Client: The target is 2-methoxy-6-polyprenyl-1,4-benzoquinol methylase, mitochondrial, from Methanosarcinales archaeon ANME-1 ERB7, possibly just one domain of it.

Target sequence: MIDKLSWNGEGKALDIGTGSGGCAIKVAKKFPNSKVMGIDYWGKAWSYSIEVCEKNATAEGVGERTNFQKASAADLPFDDGEFDVAVSNFVFHEVRDAKAKREVVQEALRVLKNGGAFSFQDLFLSEKIYGEIEDLLKTIRDWGIEEVHFTNTADLVNISRILRIPGMLGEIGIIYGKK

Starting minibinder: MTLAEELKKAFKEFIEMVKYLIKLKKNSDDPDSEEAREEFIEEIKNARRFFKRRLLTIIIDSAKQ

Consultant: All structures and outcomes here are computed, not measured, with each effect taken from a comparison of predicted interfaces.

Client: The first trial is Arg49Ser, in the binder's second helix. What happens?

Consultant: Predicted binding is essentially unchanged. Arg49 forms a salt bridge with the target's Glu94 but also lies near its positively charged Arg96, so removing it may trade an attraction for relief from a repulsion. The serine's placement is too uncertain to tell. The starting design remains the reference.

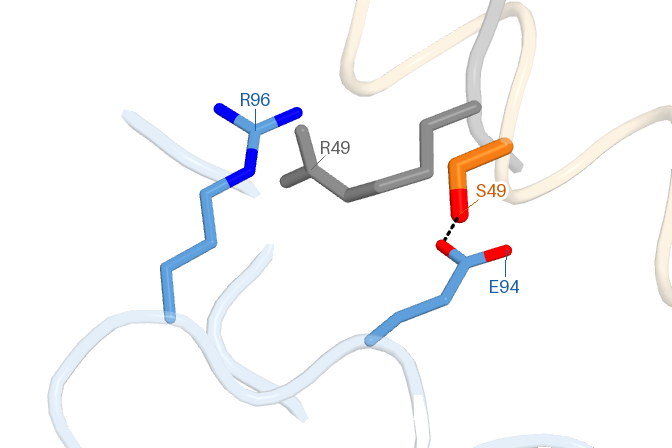
Arg49Ser near the target's Glu94 and Arg96, with the old side chain gray, the new one orange and target residues blue. These views use one predicted model apiece and draw its polar contacts as dashes; the text follows the consensus of the predictions, so the two can differ.

Client: And Leu56Met, further along that helix?

Consultant: The modelled interaction stays about as strong. Both hydrophobic side chains rest against the target's Phe90, and methionine also reaches its Leu169. The binder's Ile60 and Ala63 switch partners nearby, with no net benefit. Leucine stays.

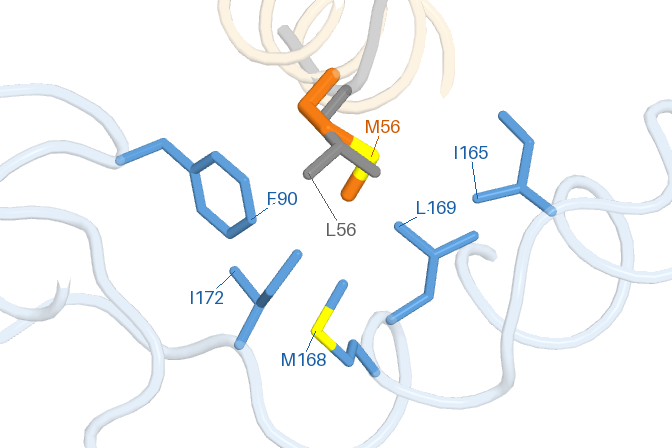
Leu56Met with the target's Phe90, Met168 and Leu169.

Client: What about Phe50Gln + Arg54Glu?

Consultant: The pair is predicted to improve binding and becomes the reference. Phe50 lay against the target's Asp40 and Trp42, whereas glutamine meets its Gly19 and hydrogen-bonds to its Ser20. The binder's Glu13 also gains a hydrogen bond to Ser20. Arg54 only grazed that serine, and Glu54 has no consistent partner. A polar amide plausibly suits this loop, but the trial cannot divide the credit between the edits.

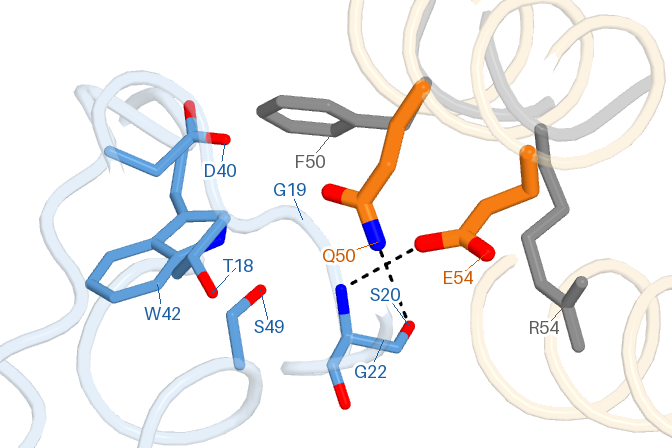
Phe50Gln + Arg54Glu with the target's Gly19, Ser20, Asp40 and Trp42.

Client: How does Glu43Asn fare?

Consultant: This design is predicted to bind more tightly, so it takes over as the reference. The local contacts don't explain why: glutamate touched the target's Gly43 and Lys44 and hydrogen-bonded to the Lys44 backbone, while the shorter, neutral asparagine only brushes Lys44. Near the helix's end, however, the binder's Ala63 now sits against the target's Val157 and forms a backbone-to-backbone hydrogen bond with its Asn158. The gain may come from that altered seating.

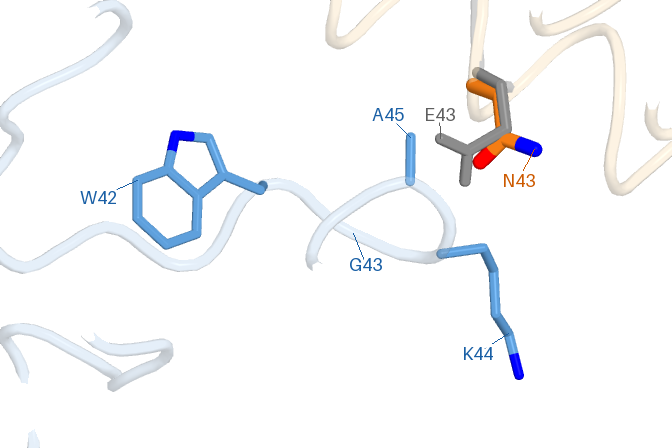
Glu43Asn beside the target's Gly43 and Lys44.

Client: What does Arg49Lys do?

Consultant: The modelled interaction gets much weaker. Lysine keeps the positive charge and, like arginine, touches the target's Glu94 and lies near its Arg96, so little changes locally. The clearer difference is distant: the binder's Ala63 loses both Val157 and Asn158 on the target. Arginine stays.

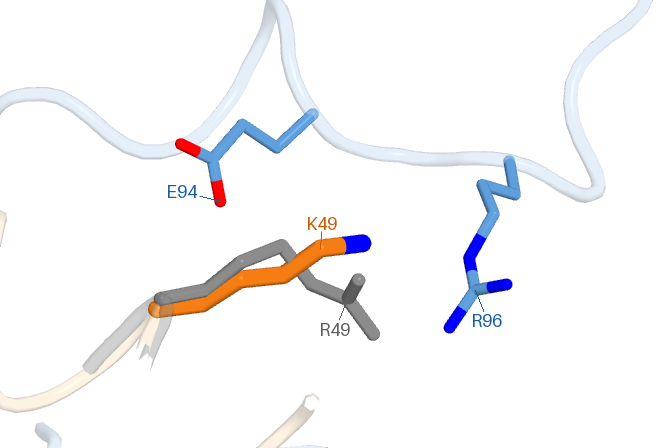
Arg49Lys with the target's Glu94 and Arg96.

Client: And Arg49Asn?

Consultant: It is expected to hurt badly, and is not kept. Asparagine still touches the target's Glu94 and removes the like charge near its Arg96, which might seem favorable. But the binder's Ala63 again loses its two contacts, and its Leu56 leaves the target's Ile172. With serine tolerated in the starting design, I suspect a shift in this reference's seating more than a strict need for arginine.

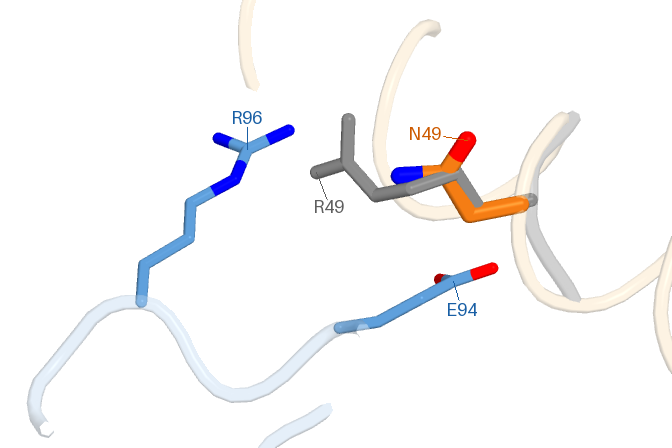
Arg49Asn with the target's Glu94 and Arg96.

Client: What comes of Gln50Ala?

Consultant: Predicted binding is sharply reduced. Alanine's methyl group can neither fill the space beside the target's Gly19 nor hydrogen-bond to its Ser20, and it finds no lasting partner. The binder's Ala63 also slips from the target's Val157 and Asn158. This suggests that glutamine contributes in its own right, though it doesn't settle whether Arg54Glu helps. Gln50 is retained.

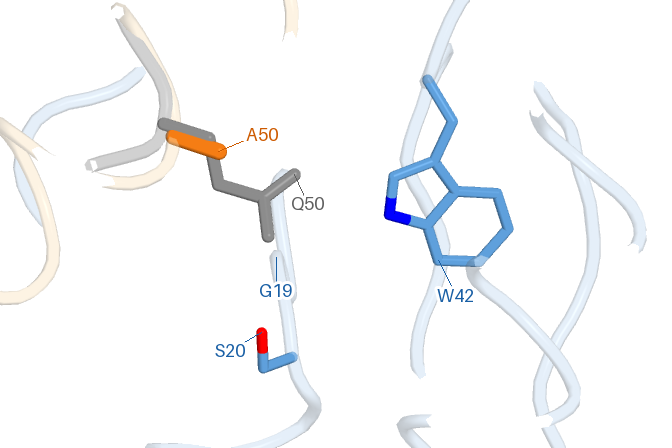
Gln50Ala by the target's Gly19, Ser20 and Trp42.

Client: In the binder's first helix, what about Lys9Ser + Glu16Met?

Consultant: Together they are predicted to impair binding severely, and both are dropped. Lys9 made slight contact with the target's Asn56, which the short serine doesn't maintain. Position 16 only skims the target's Tyr48, as either glutamate or methionine. The binder's Ala63 contacts disappear too. Such small local changes hardly explain the drop, and neither edit can be blamed alone.

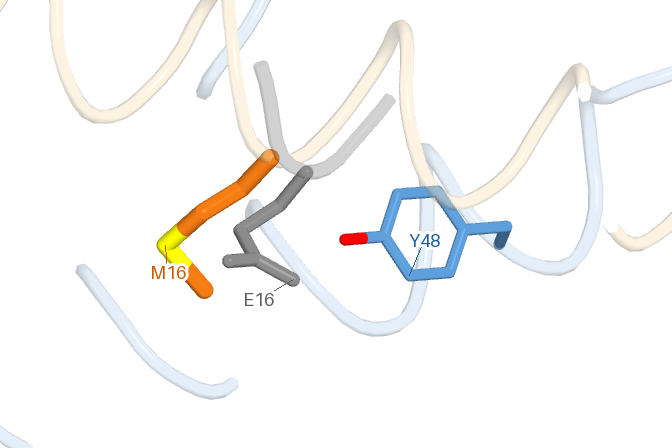
Glu16Met, one edit of the pair, beside the target's Tyr48.

Client: Back in the second helix, how does Glu39Asp do?

Consultant: The design is predicted to bind more weakly. Both acids touch the target's Lys44, and the shorter aspartate even gains a salt bridge with it. Meanwhile, the binder's Leu56 loses the target's Ile172, and its Ala63 loses Val157 and Asn158. A new ion pair apparently doesn't make up for poorer contact further along the helix. Glutamate stays.

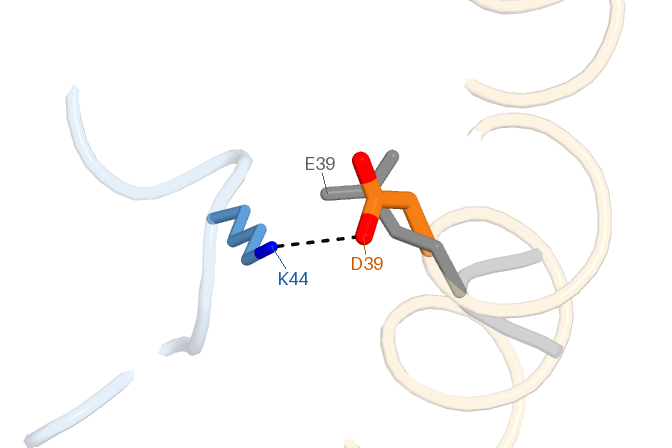
Glu39Asp with the target's Lys44.

Client: And Ile60Val?

Consultant: The modelled interaction gets weaker, so the reference stands. Isoleucine touches the target's Phe90 and Thr153. Valine, one carbon smaller, keeps Phe90 but exchanges Thr153 for Leu156, and the same Leu56 and Ala63 contacts go as in the previous trial. The extra bulk probably helps position the helix on this largely hydrophobic patch.

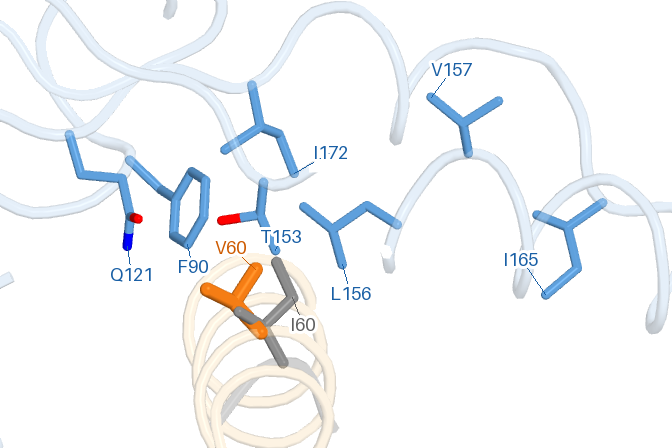
Ile60Val among the target's Phe90, Thr153 and Leu156.

Client: What is the effect of Ser62Ile?

Consultant: It is predicted to impair binding heavily and is set aside. Ser62 has a backbone hydrogen bond to the target's Arg161, while isoleucine makes no sustained contact. The neighboring Ala63 loses its hold, and the binder's Leu56 leaves the target's Ile172. A bulky, branched side chain may disturb the helix end while gaining no hydrophobic partner.

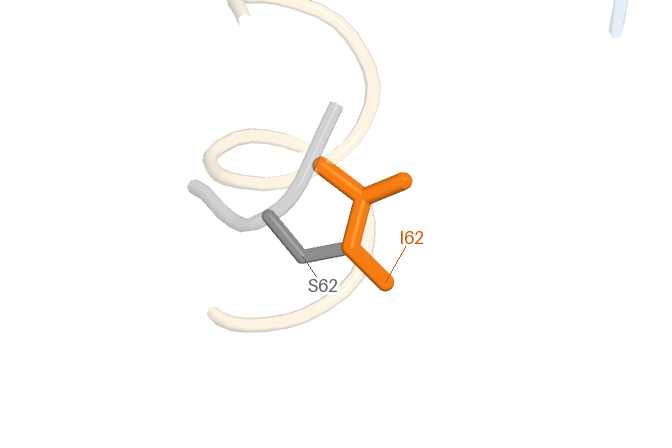
Ser62Ile, with no target residue near enough to be drawn.

Client: How about Asn46Leu?

Consultant: Predicted binding is improved, and this becomes the reference. Asparagine made only glancing contact with the target's Trp42, Gly43 and Arg96. Leucine settles against its Tyr41, an aromatic surface suited to a nonpolar side chain, and leucine generally favors helices more than asparagine does. The binder's Asn43 also draws closer to the target's Lys44 and hydrogen-bonds to its backbone. Any of these may contribute.

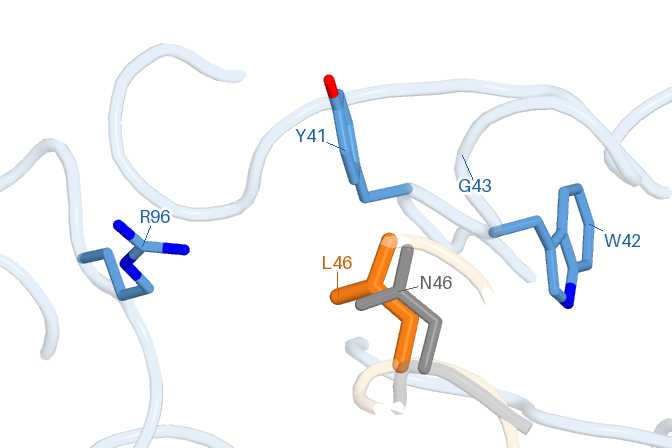
Asn46Leu with the target's Tyr41, Trp42, Gly43 and Arg96.

Client: What does Arg49Asn do on this reference?

Consultant: This time predicted binding holds about level, and arginine stays. As before, asparagine keeps contact with the target's Glu94 and removes the like charge near its Arg96, but now the binder's Ala63 stays in place. Leu46 may steady the helix enough to absorb the change. An edit's effect can depend heavily on the surrounding sequence.

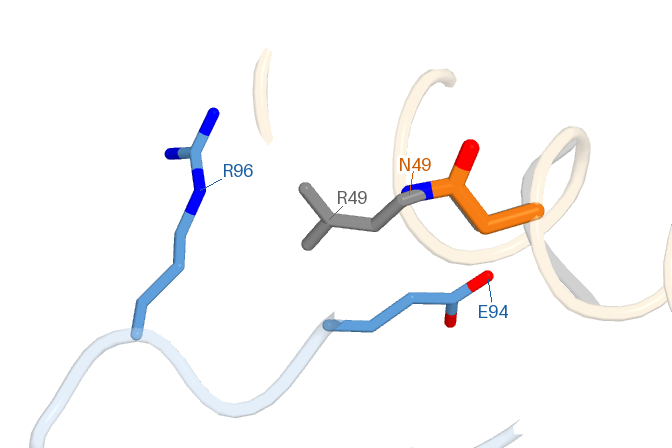
Arg49Asn in the Leu46 design, near the target's Glu94 and Arg96.

Client: And Tyr20His, in the first helix?

Consultant: It is expected neither to help nor to hurt. Tyrosine touches the target's Ala45 and Tyr48, while histidine's smaller ring keeps only Tyr48. The Ala45 contact therefore seems dispensable. The reference keeps tyrosine.

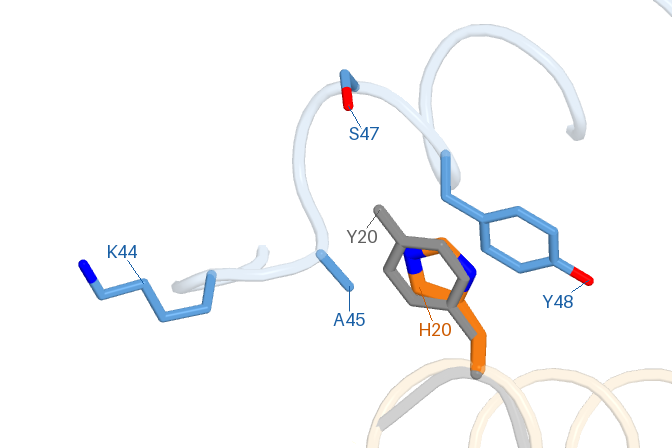
Tyr20His with the target's Ala45 and Tyr48.

Client: What happens with Glu16Asp?

Consultant: The modelled interaction is much the same, and the edit is not adopted. Both acids have only marginal contact with the target's Tyr48, so shortening the side chain while keeping its charge changes little.

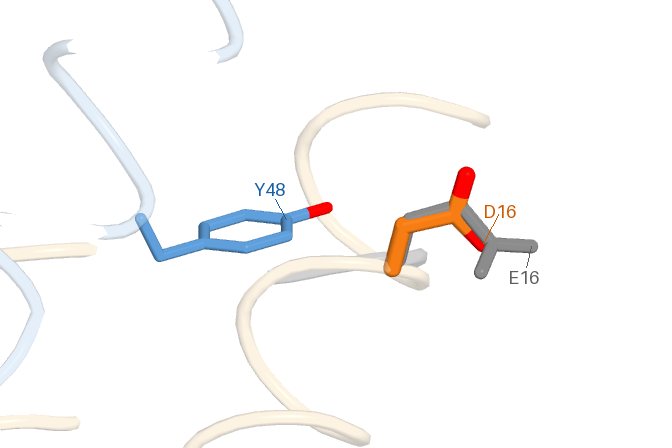
Glu16Asp beside the target's Tyr48.

Client: What about Lys45Arg + Ile60Val?

Consultant: Predicted binding is reduced, so neither is carried forward. Lys45 had no regular partner, and arginine brings its positive charge near the target's Arg96. Valine again swaps the target's Thr153 for Leu156. The binder's Leu56 loses the target's Pro166, and its Ala63 loses Val157 and Asn158. Valine alone was unfavorable earlier and could account for this, leaving Arg45's share unknown.

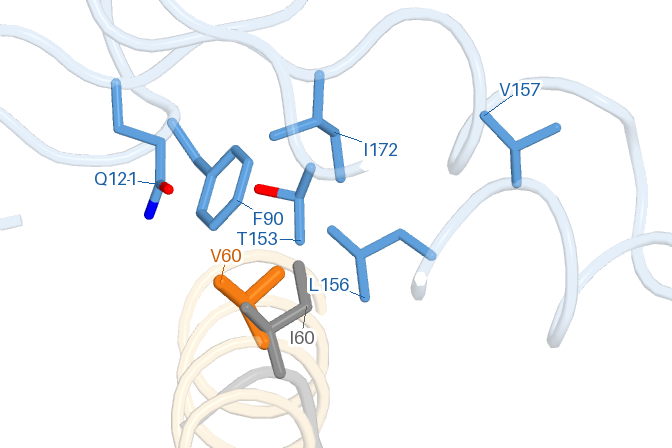
Ile60Val, one edit of the pair, with the target's Phe90, Thr153 and Leu156.

Client: And Leu56Ile + Ala63Tyr?

Consultant: The combination is expected to hurt and is not kept. Leu56 touches the target's Phe90, Pro166 and Met168, but isoleucine, branched closer to the backbone, keeps only Phe90. Tyr63 meets the target's Ile159, giving up alanine's contacts with Val157 and Ile162 and the backbone bond to Asn158. The binder's Ile60 also leaves Phe90 and Thr153. Either edit could be displacing the helix.

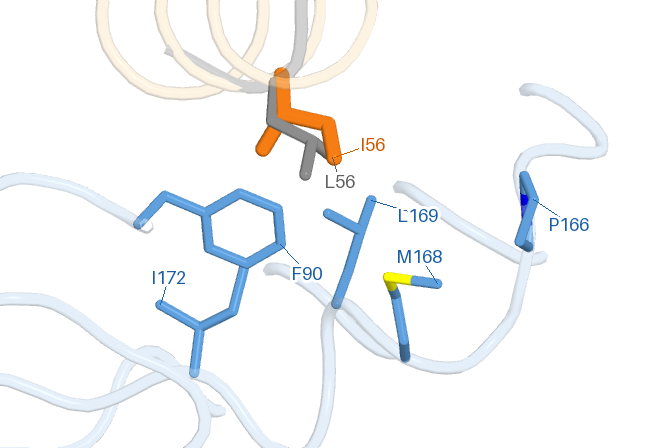
Leu56Ile, one edit of the pair, with the target's Phe90, Pro166 and Met168.

Client: Which design is best overall?

Consultant: The one carrying Glu43Asn + Asn46Leu + Phe50Gln + Arg54Glu. It is predicted to bind far more tightly than the starting design, and its interface is modelled with confidence.

Final sequence: MTLAEELKKAFKEFIEMVKYLIKLKKNSDDPDSEEAREEFIENIKLARRQFKRELLTIIIDSAKQ

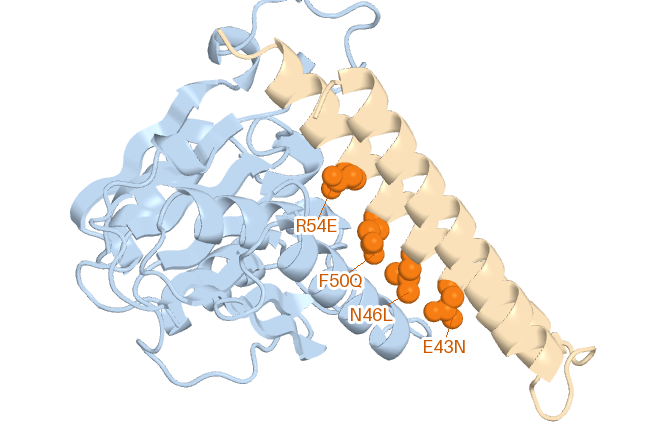
The final complex, with the target pale blue, the binder pale orange and the side chains that differ from the start as orange spheres.

Client: So what does this target want from a binder?

Consultant: The predictions favor a second helix that carries most of the interface. It does best with hydrophobic Leu46 against the target's Tyr41, polar Gln50 at its Gly19 and Ser20, and Leu56 and Ile60 around its Phe90. At binder position 43, neutral asparagine is preferred to glutamate. A small Ala63 lies against the target's Val157 with its backbone bonded to Asn158. Those two contacts vanish in every variant predicted to be weaker, though they may signal good seating more than cause it.

The final model also has salt bridges from the binder's Glu39 to the target's Lys44, Glu42 to Arg96, Arg53 to Asp40 and Glu94, and Asp61 to Lys26. Of those binder residues, only Glu39 is varied here. The first helix adds Met17 and Tyr20 against the target's Tyr48, and tolerates histidine at 20 and aspartate at 16.

The predictions disfavor shortening the binder's Glu39, Gln50 or Ile60, placing isoleucine at 62, and the pairs Lys9Ser + Glu16Met and Leu56Ile + Ala63Tyr. Arg49 is the safest choice at its position, since tolerance there varies with the rest of the design.